Target: Glutaredoxin-1, from Protostomia (the sequence may be one domain of it): MNSKAFVDGLIKSNKVVVFSKSYCPYCHKAKAALETQNLKPGAMEWLEIENRPDCNEIQDYLQSITGGRSVPRVFINQKFFGGGDDTAAAAKNGKLAQLLKEAGAV
Starting binder, a nanobody, numbered sequentially along the chain shown: QVQLVESGGGLVQPGRSLRLSCAASGYDISLHYSAWYRQAPGKQRELVASIIKNGVAVYADSVKGRFTISRDNGKNTVYLQMNSLKPEDTAVYYCNVRDNKYWGQGTQVTVSS

Co-folded model of the target and the binder:
Amino acid sequence: MNSKAFVDGLIKSNKVVVFSKSYCPYCHKAKAALETQNLKPGAMEWLEIENRPDCNEIQDYLQSITGGRSVPRVFINQKFFGGGDDTAAAAKNGKLAQLLKEAGAV
Amino acid sequence: QVQLVESGGGLVQPGRSLRLSCAASGYDISLHYSAWYRQAPGKQRELVASIIKNGVAVYADSVKGRFTISRDNGKNTVYLQMNSLKPEDTAVYYCNVRDNKYWGQGTQVTVSS
């Protein structure tokens, strides 16, 4: 598997990318926050990684570029933004809306 | 409403080829990554291949070099070309898009002498 190229490709080609596991409550929190933001069609790519054969390789690469293996890993405008709590807080205080506008995602 | 319809499965002899199609309606495949999964009897559903909108594709080690995922955005269709088929490729193949949200009903592939 070429997981580095896959992860880099997702980040480069999408305004918002979230790496997630379907059972993770923090991932659900991030998703709820992002879904309040009226994103343009195709602005967000949401990847559930738990059943991928390259799950560990993806998490290892995410650790190398973000400092953490945990999910969710939320990227906005090609830059690591944060996890689930970061995303929910940013939705409440208006920073998420600002970052998404700057990315052209809304 | 979103529908994904897989086709192209069947019974084939080892070493033969099949091309699976996943026709989407109510959903624009160019907006998101697409994937093929398979599930053999008694086994967990496993990822076979993924392709993102810029064309980068990744494959399970068991199919790398034999299978190719591709898309035709004009036909709103995702393909899986399966060459050099083996009995262990026998499974129901499912098309999946957008975060496990949309699944097709599956198409049976059986590789048997």

The structures and binding effects described here are plausible, but they are computed predictions, not measurements.

### Trial 1: Y33H

Is the Y33H variant a poorer binder of Glutaredoxin-1 than the parent sequence, which is for now the starting nanobody? Tyr33 sits in CDR1, the first of the binder's three variable loops. It packs against the target's Glu45 and Leu47, and its backbone hydrogen-bonds to Glu45.

Prediction: No, it is an about equivalent binder. His33 keeps all of those contacts and adds a side-chain hydrogen bond to Glu45. The binder's Asp99 also no longer sits close to the like-charged Glu48 of the target. These changes look favorable, yet no clear gain is predicted, and the contacts don't explain why. The parent sequence keeps Tyr33.

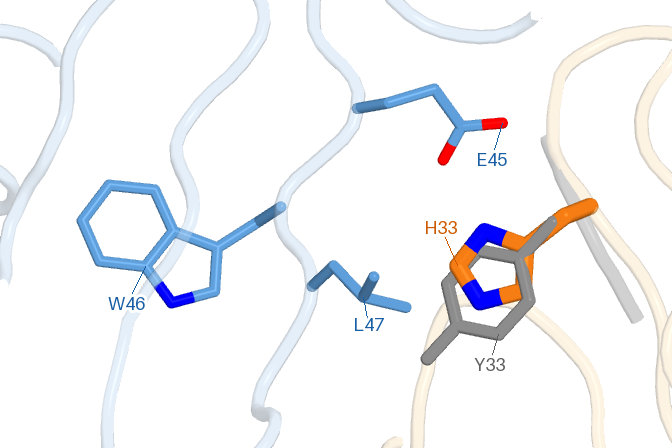
Close-up of Y33H with the target's Glu45, Trp46 and Leu47; the old side chain is gray, the new one orange and the target's residues blue. Here and below, any dashes link polar atoms that lie close in one sampled model; the text counts only contacts that most of the models share.

### Trial 2: S50V

If S50V went into the binder, would the complex with the target be more or less stable? Ser50, in CDR2, makes a hydrogen bond to the target's Arg52.

Prediction: More stable. Val50 gives up that bond and packs on the target's Phe6 instead. Nearby, Tyr33 now reaches the target's Leu10 and takes up a hydrogen bond to Arg52. A likely reason is that a nonpolar side chain suits the aromatic Phe6 better than a small polar one does. The mutation is carried forward, so the parent sequence now has Val50.

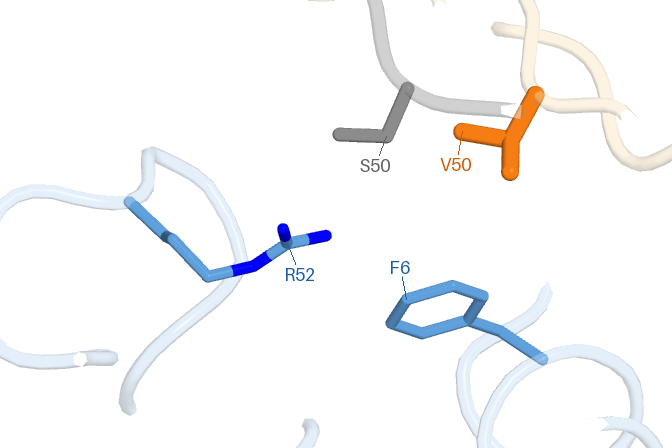
Close-up of S50V with the target's Phe6 and Arg52.

### Trial 3: Y33P + V58I

Explain what Y33P + V58I does to the binding of the binder. In the new parent sequence, Tyr33 packs on the target's Phe6, Leu10, Glu45 and Leu47, and hydrogen-bonds to Glu45 through its backbone and to Arg52. Val58, in CDR2, packs on the target's Asn2, Ala5 and Phe6.

Prediction: It impairs binding, by a large margin. The model cannot place this variant reliably, so there are no new contacts to read. Proline's smaller side chain probably covers less of the target's nonpolar surface than tyrosine does, but the two mutations are not separated. Neither is kept.

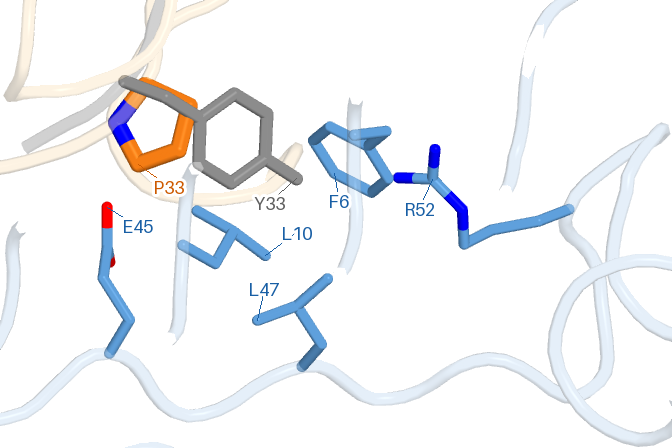
Close-up of Y33P, laid onto the earlier design's pose, with the target's Phe6, Leu10, Glu45, Leu47 and Arg52.

### Trial 4: L31S + I52T + K53Q + Y59Q

I'd be much obliged if you could tell me whether L31S + I52T + K53Q + Y59Q improves the affinity of this binder for the target. Leu31 (CDR1) packs on the target's Pro41 and Gly42. In CDR2, Ile52 packs on Phe6, Gly9 and Leu10. Lys53 packs on Ser13 and Asn14, and hydrogen-bonds to Asn14 and to the backbone of Gly42. Tyr59 only grazes Met1 and Asn2.

Prediction: No, affinity drops sharply. Again the modelled pose is too uncertain to show what the new residues touch. Two nonpolar side chains become polar here, which probably suits the target's Phe6 and Leu10 poorly, though no single mutation can be blamed. The parent sequence stands.

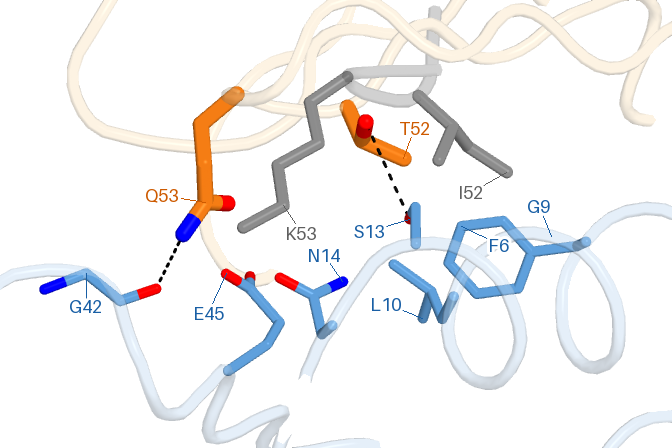
Close-up of I52T and K53Q with the target's Phe6, Gly9, Leu10, Ser13, Asn14, Gly42 and Glu45.

### Trial 5: K53N

Is the K53N variant going to bind the target worse? This mutation takes Lys53 alone, with its packing on the target's Ser13 and Asn14 and its hydrogen bonds to Asn14 and the backbone of Gly42.

Prediction: Yes, worse. Asn53 keeps only the hydrogen bond to Asn14. Its side chain is shorter than lysine's, which likely explains the lost contacts with Ser13 and Gly42. Lys53 stays.

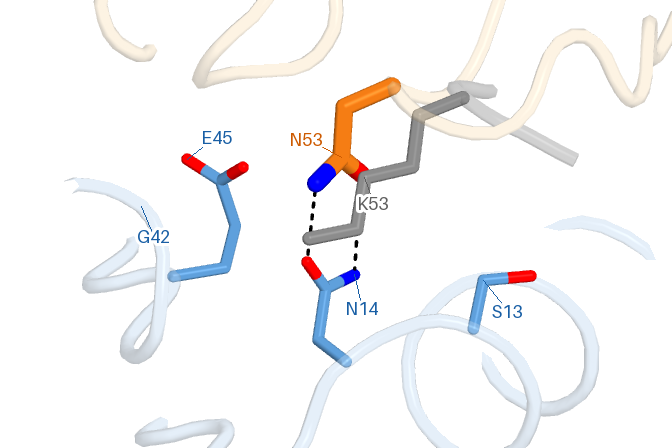
Close-up of K53N with the target's Ser13, Asn14, Gly42 and Glu45.

### Trial 6: Y33R + I52T

Is the Y33R + I52T variant a poorer binder of the target than the parent sequence? Tyr33 lies against the target's Phe6, Leu10, Glu45 and Leu47 and hydrogen-bonds to Glu45 and Arg52, while Ile52 packs on Phe6, Gly9 and Leu10.

Prediction: Yes, a far poorer binder. No trustworthy pose emerges, so the cause stays open. One plausible factor is that Arg33 would bring a positive charge towards the target's own Arg52. Both mutations are dropped.

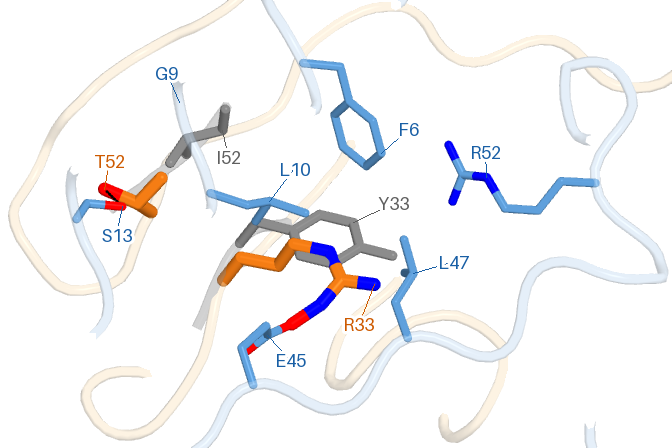
Close-up of Y33R and I52T with the target's Phe6, Gly9, Leu10, Ser13, Glu45, Leu47 and Arg52.

### Trial 7: Y33D + K53R + D99N + N100R

If Y33D + K53R + D99N + N100R went into the binder, would the complex with the target be more or less stable? Tyr33 and Lys53 have the contacts already described. In CDR3, Asp99 packs on the target's Leu47, hydrogen-bonds to the backbone of Glu48 and forms a salt bridge with Arg52. Asn100 has no steady contact with the target.

Prediction: Much less stable. The variant's contacts cannot be modelled with confidence. Asp33 would probably set a negative charge near the target's Glu45, but four mutations arrive together and none can be singled out. The parent sequence is unchanged.

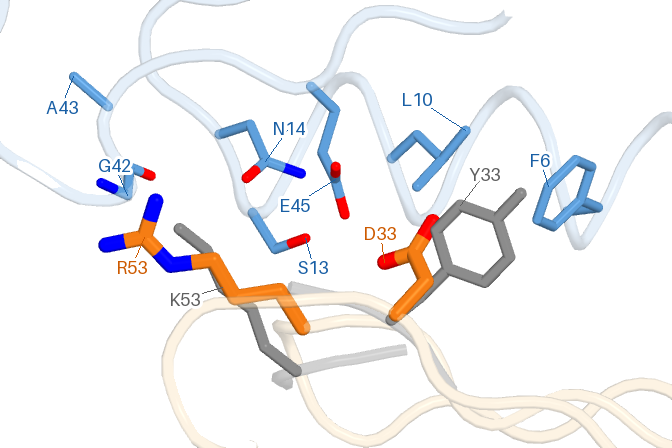
Close-up of Y33D and K53R, laid onto the earlier design's pose, with the target's Phe6, Leu10, Ser13, Asn14, Gly42, Ala43 and Glu45.

### Trial 8: Y59V + D99I

Explain what Y59V + D99I does to the binding of the binder. Tyr59 touches the target's Met1 and Asn2 only lightly. Asp99 packs on Leu47, bonds to the backbone of Glu48 and pairs with the charge of Arg52.

Prediction: It impairs binding severely. The new contacts remain unresolved. Isoleucine has no polar side-chain group to replace aspartate's hydrogen bond, which may be part of the cause. Neither mutation is kept.

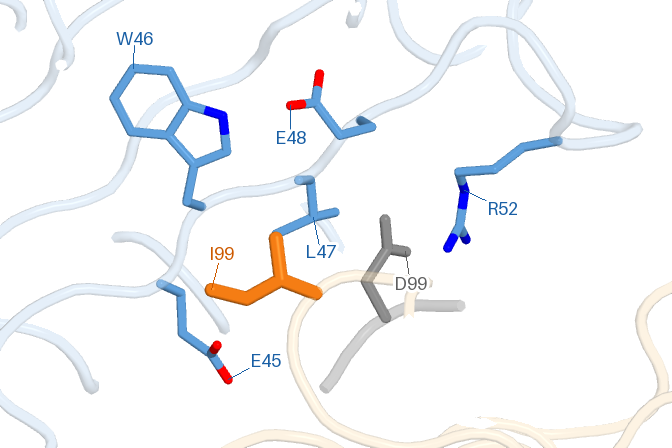
Close-up of D99I with the target's Glu45, Trp46, Leu47, Glu48 and Arg52.

### Trial 9: Y33M + N54G + V58Y + Y59F

I'd be much obliged if you could tell me whether Y33M + N54G + V58Y + Y59F improves the affinity of this binder for the target. Tyr33 packs on four target residues and hydrogen-bonds to Glu45 and Arg52. Asn54 packs on Ser13, Val58 on Asn2, Ala5 and Phe6, and Tyr59 makes only slight contact.

Prediction: Yes, affinity improves. Met33 keeps all of tyrosine's packing and the backbone bond to Glu45, losing only the bond to Arg52. Tyr58 packs on Met1, Ala5 and Phe6 and hydrogen-bonds to the backbone of Ala5. Gly54 has no steady contact, Phe59 grazes Met1, and Lys53 keeps only its bond to Gly42. The larger side chain at 58 may help, but the trial doesn't isolate it. All four mutations join the parent sequence.

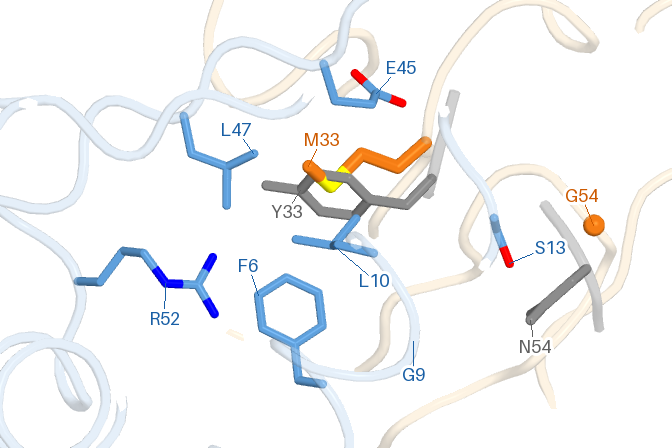
Close-up of Y33M and N54G with the target's Phe6, Gly9, Leu10, Ser13, Glu45, Leu47 and Arg52.

### Trial 10: D99N

Is the D99N variant going to bind the target worse? In the current parent sequence, Asp99 packs on the target's Leu47 and hydrogen-bonds to the backbone of Glu48.

Prediction: No, about equally. Asn99 still packs on Leu47, but its hydrogen bond moves to the backbone of Trp46, and Met33 loses its contact with Leu47. One polar side chain replaces another of similar size, which probably accounts for the small effect. Asp99 stays for now.

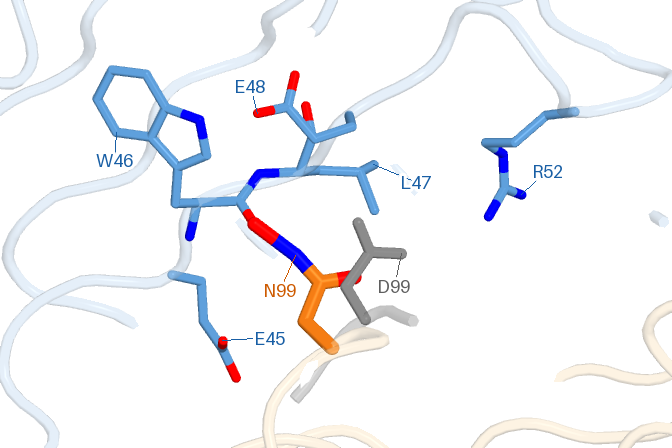
Close-up of D99N with the target's Glu45, Trp46, Leu47, Glu48 and Arg52.

### Trial 11: Y58Q + D99N

Is the Y58Q + D99N variant a poorer binder of the target than the parent sequence? Tyr58 packs on the target's Met1, Ala5 and Phe6 and hydrogen-bonds to the backbone of Ala5. Asp99 is as in trial 10.

Prediction: No, it is a better binder. Gln58 still packs on Met1 and Phe6, and hydrogen-bonds to the backbone of Asn2 and to Arg52 and Asp54. Asn99 again bonds to the backbone of Trp46. Since D99N alone changes little, the predicted gain probably comes from Y58Q or from the pair, with glutamine's polar side chain suiting these polar neighbors. Both mutations are carried forward.

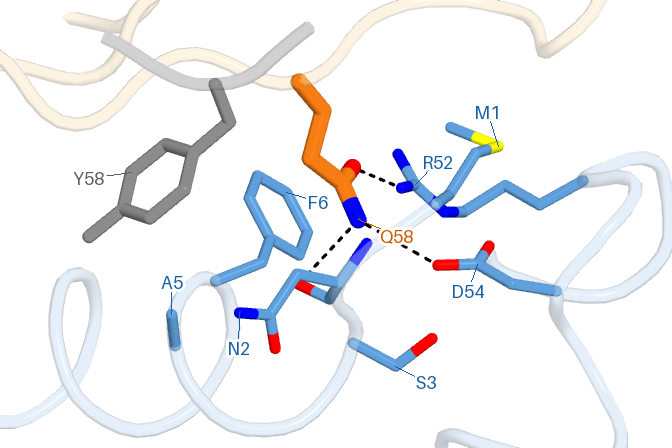
Close-up of Y58Q with the target's Met1, Asn2, Ser3, Ala5, Phe6, Arg52 and Asp54.

### Trial 12: K53H

If K53H went into the binder, would the complex with the target be more or less stable? Lys53 now hydrogen-bonds to the target's Asn14 and to the backbone of Gly42.

Prediction: Far less stable. His53 packs on Ser13 but makes neither hydrogen bond. Its shorter side chain is a likely reason. Lys53 stays.

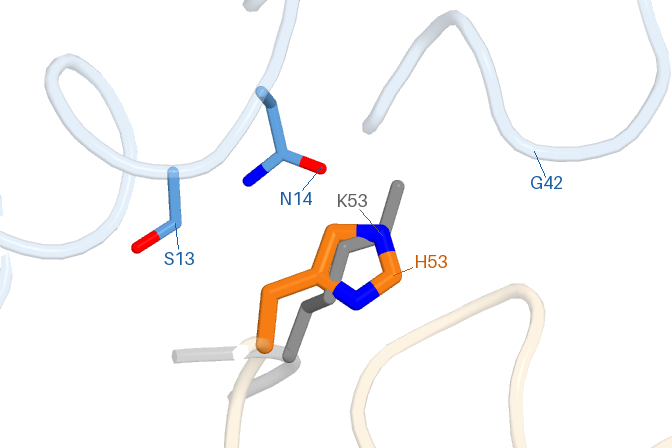
Close-up of K53H with the target's Ser13, Asn14 and Gly42.

### Trial 13: L31F + V50W

Explain what L31F + V50W does to the binding of the binder. Leu31 packs on the target's Pro41 and Gly42, and Val50 on Phe6.

Prediction: It impairs binding greatly. The model settles on no dependable pose. Both new side chains are bulkier, tryptophan much more so than valine, and may not fit, but the trial cannot say which matters. The parent sequence holds.

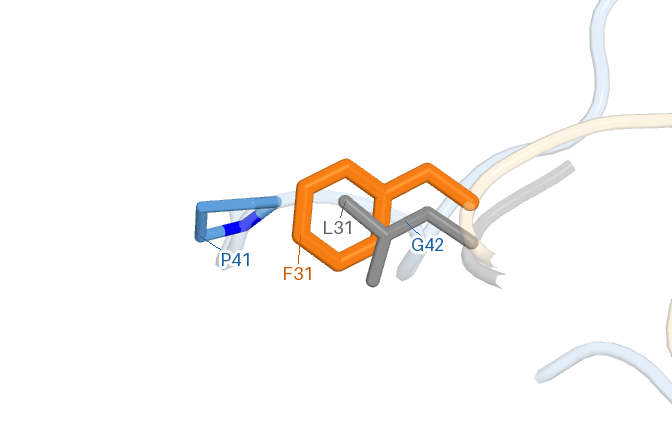
Close-up of L31F with the target's Pro41 and Gly42.

### Trial 14: H32Y + Q58P

I'd be much obliged if you could tell me whether H32Y + Q58P improves the affinity of this binder for the target. His32 (CDR1) packs on the target's Gly42 and Glu45 and hydrogen-bonds to Glu45 and the backbone of Met44. Gln58 has the contacts gained in trial 11.

Prediction: No, affinity drops steeply. Tyr32 keeps the packing but has a single hydrogen bond, to the backbone of Gly42. Pro58 only brushes Ala5 and Phe6. Proline has no polar side-chain group to replace glutamine's bonds, a probable part of the loss, though H32Y may share in it. Neither mutation is kept.

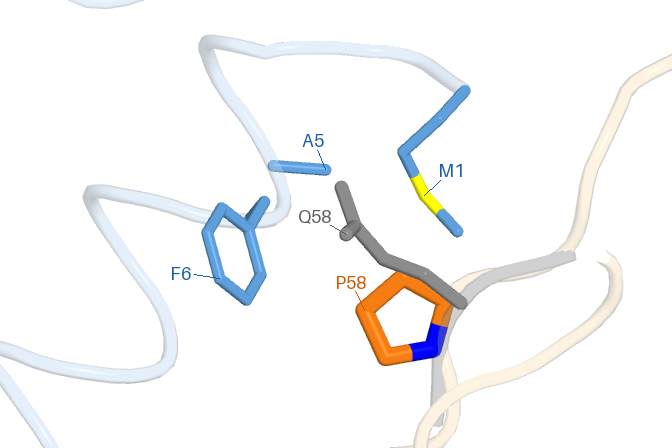
Close-up of Q58P, with the old binder laid onto the new pose, and the target's Met1, Ala5 and Phe6.

### Trial 15: M33E + Q58F + F59L + N99D

Is the M33E + Q58F + F59L + N99D variant going to bind the target worse? Met33 packs on the target's Leu10, Glu45 and Leu47, with its backbone bonded to Glu45. Gln58 bonds to Asn2, Arg52 and Asp54, Phe59 grazes Met1, and Asn99 bonds to the backbone of Trp46.

Prediction: Yes, much worse. Glu33 keeps the backbone bond but loses Leu10 and Leu47, and its charge sits close to the like charge of Glu45. Phe58 packs on Met1, Ala5 and Phe6 without any hydrogen bond. Leu59 still grazes Met1, and Asp99 returns to the backbone of Glu48. The repulsion at Glu45 is a likely contributor, not a proven one. All four mutations are dropped.

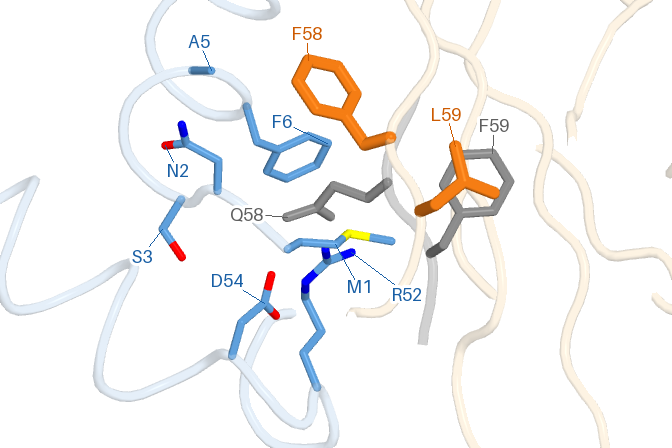
Close-up of Q58F and F59L with the target's Met1, Asn2, Ser3, Ala5, Phe6, Arg52 and Asp54.

### Trial 16: K53R + G54P + V56P + Q58N

Is the K53R + G54P + V56P + Q58N variant a poorer binder of the target than the parent sequence? Lys53 and Gln58 hold their hydrogen bonds, while Gly54 and Val56, also in CDR2, touch the target only lightly.

Prediction: Yes, a far poorer binder. Arg53 keeps both of lysine's bonds and packs on Gly42. The backbone of Pro54 bonds to Ser13, and Pro56 makes slight contact. Asn58 still packs on Met1 and Phe6 but loses every hydrogen bond that Gln58 makes, perhaps because its side chain is shorter. The prolines may matter too. The parent sequence is unchanged.

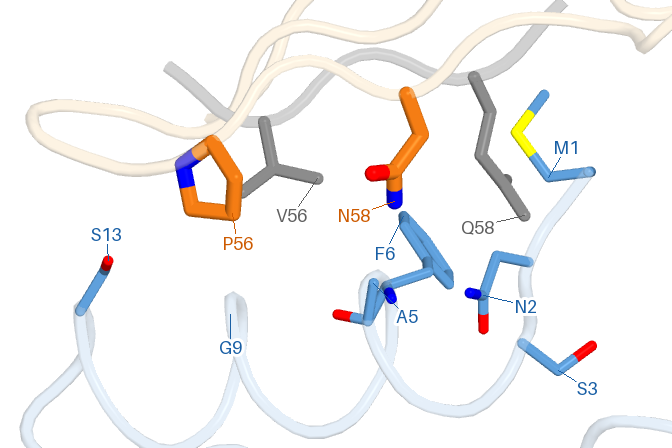
Close-up of Q58N and V56P with the target's Met1, Asn2, Ser3, Ala5, Phe6, Gly9 and Ser13.

### The best design

The best predicted binder is the variant from trial 11, expected to bind far better than the start. It carries Y33M + S50V + N54G + V58Q + Y59F + D99N.

Final binder: QVQLVESGGGLVQPGRSLRLSCAASGYDISLHMSAWYRQAPGKQRELVAVIIKGGVAQFADSVKGRFTISRDNGKNTVYLQMNSLKPEDTAVYYCNVRNNKYWGQGTQVTVSS

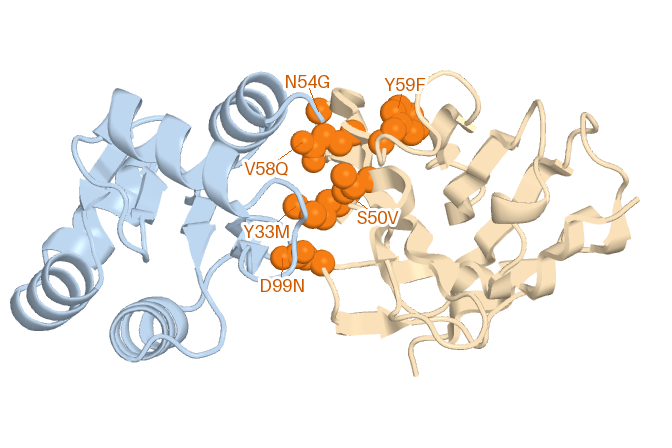
The whole final complex, with the target pale blue, the binder pale orange, and the side chains that differ from the start as orange spheres.

### What this target wants from a binder

The predictions favor nonpolar side chains against the target's Phe6, Gly9 and Leu10. Val50 beats serine on its own evidence, and Ile52 is best left alone, since both variants with threonine there fare badly, though always in company. Leu31 suits Pro41 and Gly42; serine and phenylalanine there appear only in failed combinations.

Position 33 favors an uncharged side chain that can pack near Leu10, Glu45 and Leu47. Tyrosine, histidine and methionine all serve, while the variants with proline, arginine, aspartate or glutamate do much worse, each alongside other mutations.

Position 53 has the clearest rule: keep lysine, because asparagine and histidine each weaken predicted binding alone. Position 58 favors glutamine, long and polar enough to bond with Asn2, Arg52 and Asp54 while packing on Met1 and Phe6. His32 is worth keeping for its bonds to Met44 and Glu45, though its replacement is never tested alone. Position 99 accepts aspartate or asparagine about equally, and isoleucine appears only in a failed pair.

What to avoid, then, is charge at 33, shortened side chains at 53, and, more tentatively, great bulk at 50 and proline in CDR2.